# Reading a nanobody's interface with an Hpt domain

A phenylalanine, flanked in sequence by an arginine and lying a helical turn from an aspartate, marks a site where oily and charged side chains are close neighbors. The site belongs to the target, an Hpt domain-containing protein from Micrococcaceae, and the binder is a nanobody (VHH).

Target sequence, possibly one domain of the protein: MHLVGFGTKLDTAPIRKLAEDLSAEAALRFVDDYLGMLPGRLKRILRAVDQEDAKVALDALLSLRVTSSMSGALDTAASCRELESLVRAGHFAQARAEATRLSTELHYLQDAAPDVLQRARDELSRTSWN

Starting nanobody: QVKLEESGGGLVQAGRSLRLSCAASEHLSGFFFVGWFRQAPGKERESVAVIHVSFGVISYADSVKGRFTISRDNAKKTLYLQMNSLKPEDTAVYYCAAVGRGPNDHISWGQGTQVTVSS

Folding the sequences together gives this model.
Amino acid sequence: MHLVGFGTKLDTAPIRKLAEDLSAEAALRFVDDYLGMLPGRLKRILRAVDQEDAKVALDALLSLRVTSSMSGALDTAASCRELESLVRAGHFAQARAEATRLSTELHYLQDAAPDVLQRARDELSRTSWN
Amino acid sequence: QVKLEESGGGLVQAGRSLRLSCAASEHLSGFFFVGWFRQAPGKERESVAVIHVSFGVISYADSVKGRFTISRDNAKKTLYLQMNSLKPEDTAVYYCAAVGRGPNDHISWGQGTQVTVSS
Repeated sequence: MHLVGFGTKLDTAPIRKLAEDLSAEAALRFVDDYLGMLPGRLKRILRAVDQEDAKVALDALLSLRVTSSMSGALDTAASCRELESLVRAGHFAQARAEATRLSTELHYLQDAAPDVLQRARDELSRTSWN
Repeated sequence: QVKLEESGGGLVQAGRSLRLSCAASEHLSGFFFVGWFRQAPGKERESVAVIHVSFGVISYADSVKGRFTISRDNAKKTLYLQMNSLKPEDTAVYYCAAVGRGPNDHISWGQGTQVTVSS
């Protein structure tokens, strides 16, 4: 799990690609939508891992991994993949510890979100310079 | 609870094509994402192609980019996967999946359809 190196930022390349396909506003709304879904997705992961319910845990992790990748949260996607591996191996004590770390990391991501969204907005504005 | 039913799998020679279909019991427009996943024996289930429904954003696995195309027909409540230039490593059970927008939504899975690619 890459907690220290996550750095509270999203990779802006997926956001830039979204803005080319949609609009700058729509791309930012897409990321905001992702951030709004995180608390519920995390709660489901933590509960399933604590209950050692592999089927539910794997489904919840997969959902978070896919949407994290699409939203540019690549460190979060990598953490989900590692957790899926632990759950498949039946290492639920380790999975519980790693899921708790992921929850902490996502709090940092949510705290950093205004700065990340503003940086993405600034990048998208520069592409229309006269 | 949405029901998903895959069809179109089978045995096919490398280099050939298959088209998978997934019939849904509900309109696709209400989901957060819909997509295709696959699982080879002894391997982890992996995403193949996913559509974020509200924004139409599509993501492909690197291993299938340029060969596979996901599409949907909302009127028919059907998701498609066109698989061209098939390789033996594409051999897997292919699953259709849909996720709702609620905070506690579960992934709905189809039963899966076997795709076997022979050399």

Every structure and outcome here comes from computational prediction, and none from a laboratory measurement. Residues are numbered sequentially along each chain, not by an antibody scheme. All substitutions are in the binder, and each mutant is built on, and compared with, the best design so far.

## The CDR2 and CDR3 loops

What does F55Y do in CDR2, where the phenylalanine rests against target L22, R29 and F30?

The mutant comes out about level in the prediction and is not kept. Tyrosine still meets target R29 and F30, leaves L22 and forms a hydrogen bond with D33. The shared aromatic ring probably does most of the work.

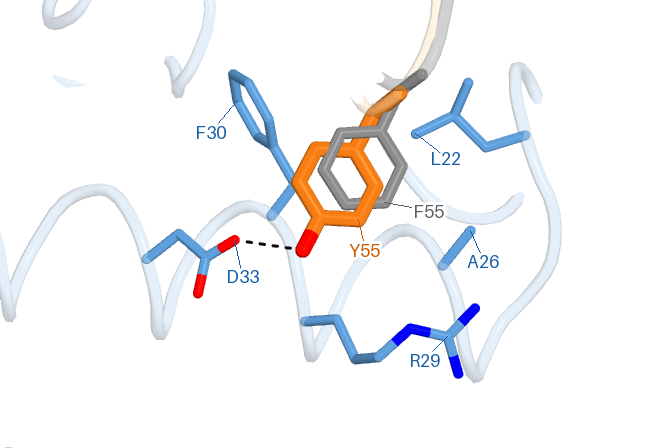
F55Y, with the old side chain in gray, the new one in orange, and target L22, A26, R29, F30 and D33 in blue. Each close-up shows one of several predicted models, with close polar atoms joined by dashes; a bond that most other predictions lack is treated as absent in the text.

In CDR3, R101 forms a salt bridge with target D33 and touches M37, while I107 lies against target D59, L62 and S63. How do R101K and I107L fare together?

They make little difference in silico, and neither is retained. K101 has no stable partner, and L107 holds target L62 and S63 but not D59. The backbone of binder D105 switches its hydrogen bond from target R44 to R41. The salt bridge at position 101 appears dispensable here.

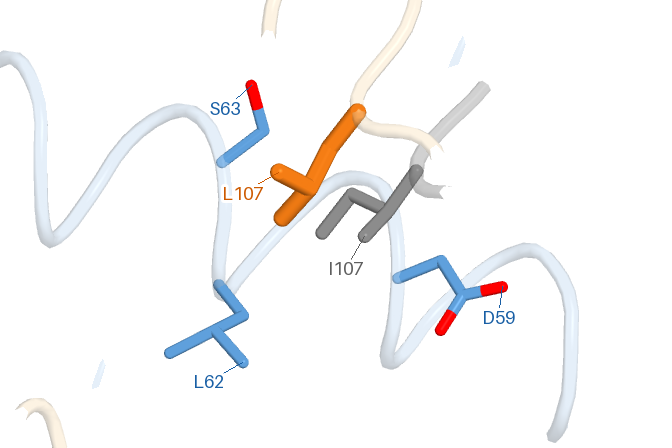
I107L beside target D59, L62 and S63.

H106 in CDR3 leans on target R44 and hydrogen-bonds to it. What follows from H106T?

This mutant underperforms in silico, so the starting design stands. Its placement on the target is too uncertain for contacts to be read. Threonine may be too short to replace the histidine ring alongside the arginine.

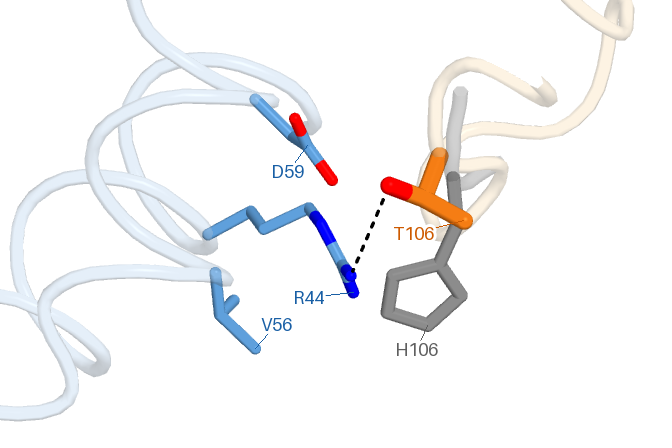
H106T with target R44, V56 and D59.

## CDR1 and the hydrophobic contacts of CDR2 and CDR3

What happens with F32E, which replaces a CDR1 ring lying against target M37, R41 and T67?

It comes out far ahead in the prediction and becomes the best design so far. E32 forms a salt bridge with target R41, although it also sits near the like-charged D33. Elsewhere, binder F55 gains contact with target D33 and binder S59 with target M70, while a few other contacts lapse. A polar side chain plausibly suits this charged neighborhood better than a bulky ring, so the salt bridge need not be the whole explanation.

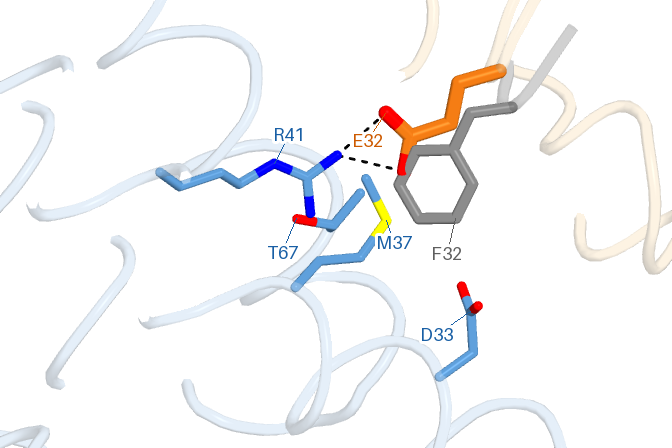
F32E among target D33, M37, R41 and T67.

Binder H52 in CDR2 touches target F30 and M70. Binder I107 contacts target D59 and L62, with a backbone hydrogen bond to D59. What is the effect of H52Q with I107R?

The pair falls far behind in the prediction and is discarded, leaving no reliable model of the complex. Losing a ring against a hydrophobic patch could be costly, as could putting a long, charged side chain beside target L62. The two effects cannot be separated.

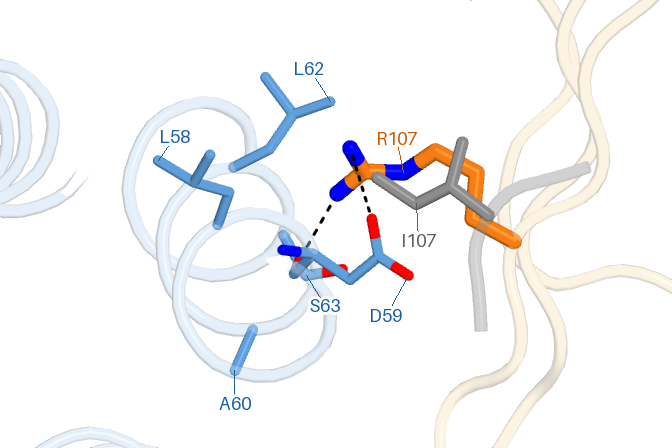
I107R near target L58, D59, A60, L62 and S63.

How does the design respond to G30N with I107V, given that G30 in CDR1 has no lasting target contact and I107 sits against target D59 and L62?

The mutant outperforms the best design so far in silico, and both substitutions are carried forward. N30 also lacks a stable partner, while V107 preserves the contacts of isoleucine, including the backbone hydrogen bond. In the framework, binder E44 gains a hydrogen bond to target S85 and stops resting on R88. These contacts do not explain the gain, and neither substitution can take sole credit.

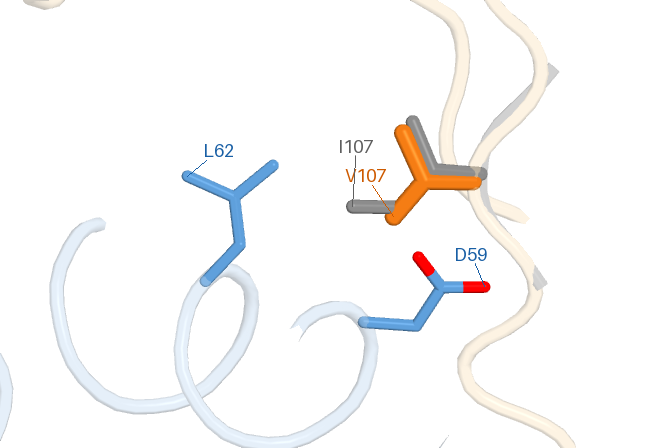
I107V with target D59 and L62.

V57 in CDR2 nestles among target L18, L22, F30 and M70. What comes of V57T?

It underperforms by a wide margin in silico, and valine stays. T57 retains only target L18, although binder F55 picks up target L22 and binder E44 returns to target R88. Threonine has nearly the shape of valine but trades a methyl group for a hydroxyl, which probably finds no good partner in this hydrophobic cluster.

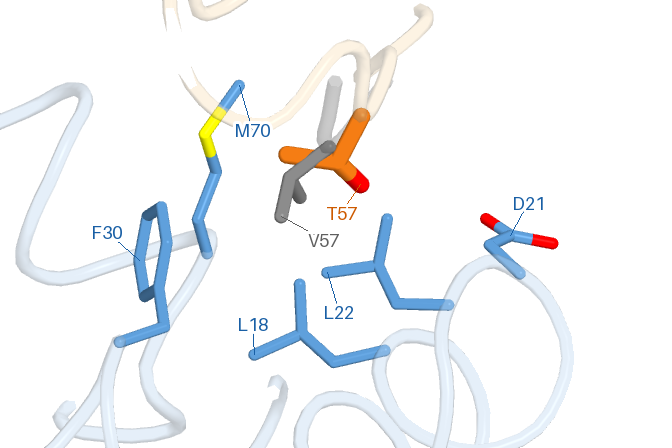
V57T among target L18, D21, L22, F30 and M70.

## The target's arginines and the surface around its F30

Binder E32 pairs with target R41 close to D33, and binder D105 in CDR3 now touches target S63. What if the two acids swap lengths, through E32D and D105E?

The prediction is essentially unchanged, and the swap is not adopted. D32 has no consistent target contact, while E105 forms salt bridges with target R41 and R44 and a hydrogen bond with S63. Binder S47 also gains a hydrogen bond to target R65. Either the new bonds compensate, or the salt bridge from position 32 matters less than it seems to.

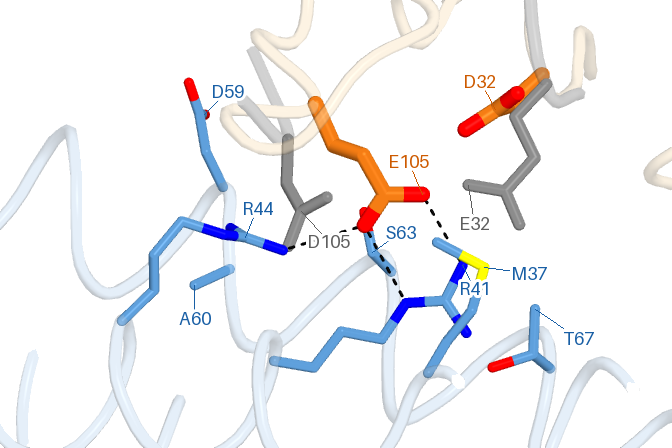
E32D and D105E, with target residues including M37, R41, R44 and S63.

In the best design so far, binder F55 contacts target R29 and F30. How does F55Y perform in this setting?

The result is roughly a tie in silico, so phenylalanine remains. Y55 keeps both contacts and adds a hydrogen bond to target D33, and binder E32 is no longer close to that aspartate. The hydroxyl may gain about as much from its new bond as it loses by leaving water.

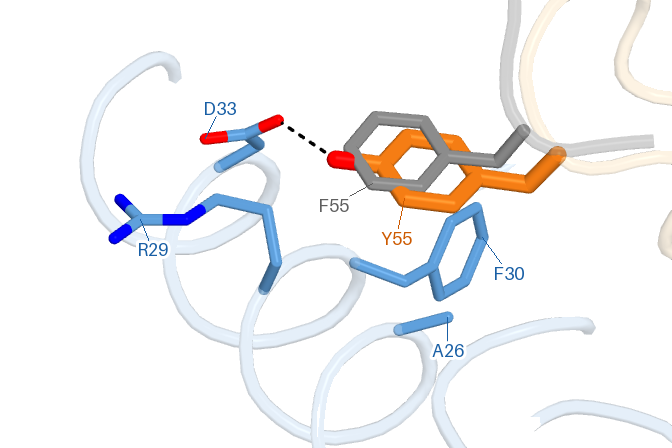
F55Y beside target A26, R29, F30 and D33.

What results from F55M with D105G, which replace the ring on target R29 and F30 and the aspartate on target S63?

This mutant comes out behind in the prediction and is dropped. M55 touches target A26 and F30 but not R29, and the G105 backbone hydrogen-bonds to target R44. The missing ring may be responsible, but glycine could also loosen CDR3.

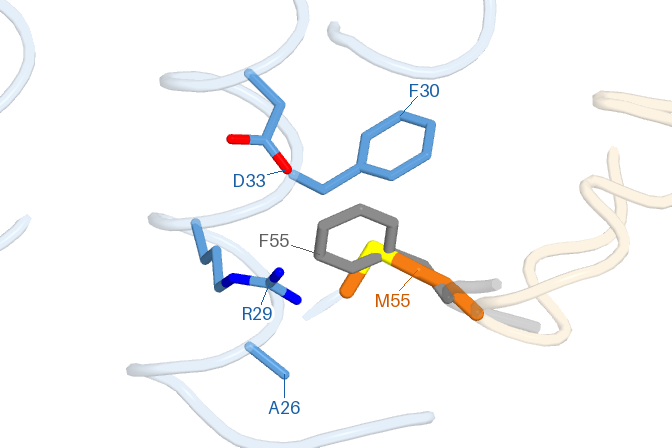
F55M with target A26, R29, F30 and D33.

What does D105E do alone, lengthening the side chain that touches target S63?

It neither outperforms nor underperforms appreciably in silico, and aspartate is retained. E105 makes salt bridges with target R41 and R44, plus a backbone hydrogen bond to R44. Such charge pairs may barely repay the cost of shedding water and immobilizing flexible side chains.

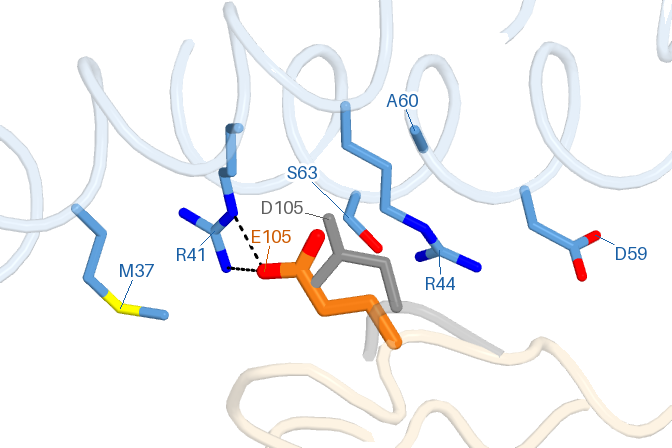
D105E near target M37, R41, R44, D59, A60 and S63.

Binder N104 only grazes target R44, while its neighbor D105 meets target S63. Where do N104Y and D105A leave the design?

They leave it about where it was in the prediction, and neither is kept. Both new residues hydrogen-bond to target R44 through their backbones. Since those bonds need no particular side chain, they may explain why this stretch accepts such different residues.

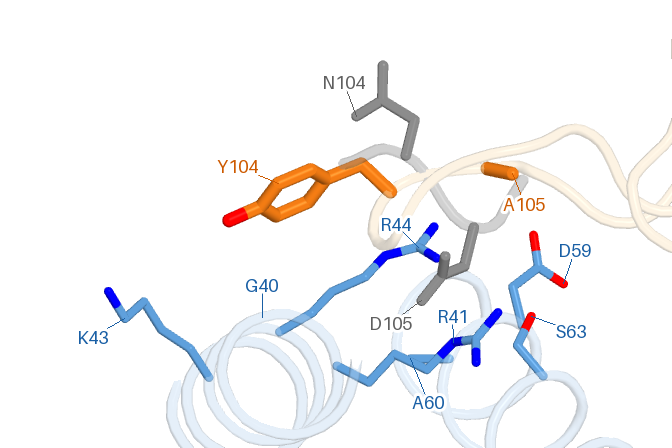
N104Y and D105A, with target residues including G40, R41, K43, R44 and S63.

E32Q removes the charge paired with target R41, and N104D adds a charge at a position that brushes target R44. How does this combination compare?

It runs about even in silico and is set aside. Q32 hydrogen-bonds to target R41, D104 still scarcely reaches R44, and binder D105 gains a salt bridge with that same R44. Together with the aspartate variant, this suggests that polarity matters more than charge at position 32, although a second substitution could be compensating in each case.

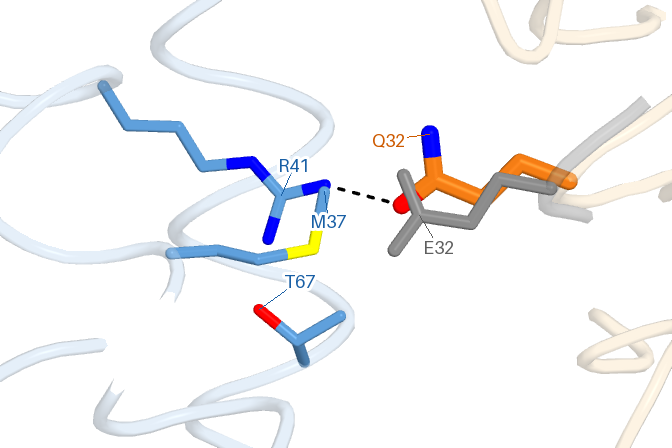
E32Q beside target M37, R41 and T67.

What happens when F55I puts a branched aliphatic side chain in place of the ring against target R29 and F30?

The mutant lands far behind in the prediction and is rejected. I55 touches only target F30. Methionine also lost target R29, whereas tyrosine kept it, so the likely need is for a flat aromatic ring that spans both residues. Hydrophobicity alone seems insufficient.

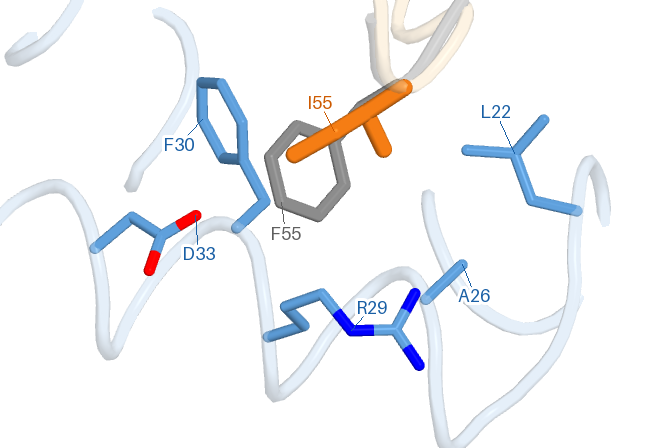
F55I among target L22, A26, R29, F30 and D33.

Binder F55 lies on target R29 and F30, and V99 in CDR3 makes only glancing contact with target S63. What do F55Y and V99A do together?

They come out ahead in the prediction, and both enter the best design so far. Y55 keeps the ring contacts and hydrogen-bonds to target D33, while A99 remains at the fringe of target S63. Binder F33 gains target L62 and loses T67. Because F55Y alone was neutral on the same design, the gain appears to need V99A, either by itself or in concert with tyrosine. The smaller side chain may let binder F33 settle differently.

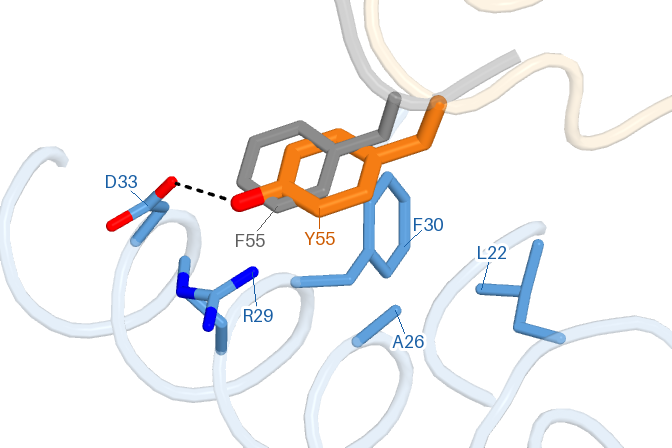
F55Y near target L22, A26, R29, F30 and D33.

The backbone of binder N104 now bonds to target R44, and V107 contacts target D59 and L62. What is the outcome of N104D with V107I?

The mutant holds roughly level in silico and is not carried forward. Both new residues reproduce the old contacts, though binder F33 loses target L62 and binder P103 loses a backbone hydrogen bond to target R44. Position 107 seems able to accommodate either aliphatic side chain.

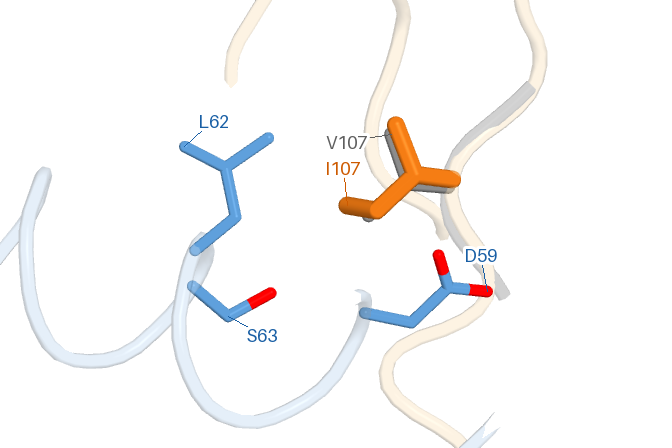
V107I with target D59, L62 and S63.

## The whole interface

The best design overall carries G30N, F32E, F55Y, V99A and I107V. It far outperforms the starting nanobody in silico, and its interface is predicted with confidence.

Final sequence: QVKLEESGGGLVQAGRSLRLSCAASEHLSNFEFVGWFRQAPGKERESVAVIHVSYGVISYADSVKGRFTISRDNAKKTLYLQMNSLKPEDTAVYYCAAAGRGPNDHVSWGQGTQVTVSS

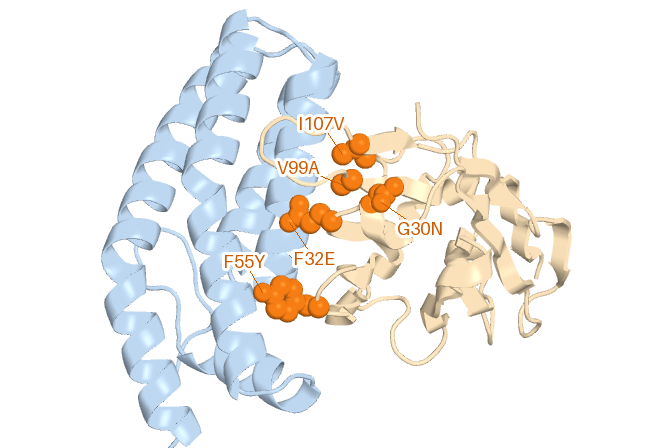
The final complex, with the target in pale blue, the binder in pale orange and the side chains that differ from the start as orange spheres.

The predictions favor a binder whose CDR2 covers the hydrophobic patch at target L18, F30 and M70. That means nonpolar valine at position 57 and an aromatic ring at 55 spanning target R29 and F30, with binder V50, H52 and S59 gathered around target M70. Binder F33, F37 and W109, none of them varied, cover target L62 together with position 107, which accepts valine, isoleucine or leucine.

Near target R41 and R44, the predictions favor a polar residue such as glutamate at binder position 32, and histidine over threonine at 106. Binder positions 103 to 105 hold target R44 through the backbone, and 104 and 105 tolerate varied side chains. Alanine is favored at 99, at least alongside Y55.

The choices to avoid are a polar side chain at 57, a nonaromatic one at 55, phenylalanine at 32, threonine at 106, and the combination of glutamine at 52 with arginine at 107. An added salt bridge or hydrogen bond is not, on its own, a reason to expect tighter binding to this target.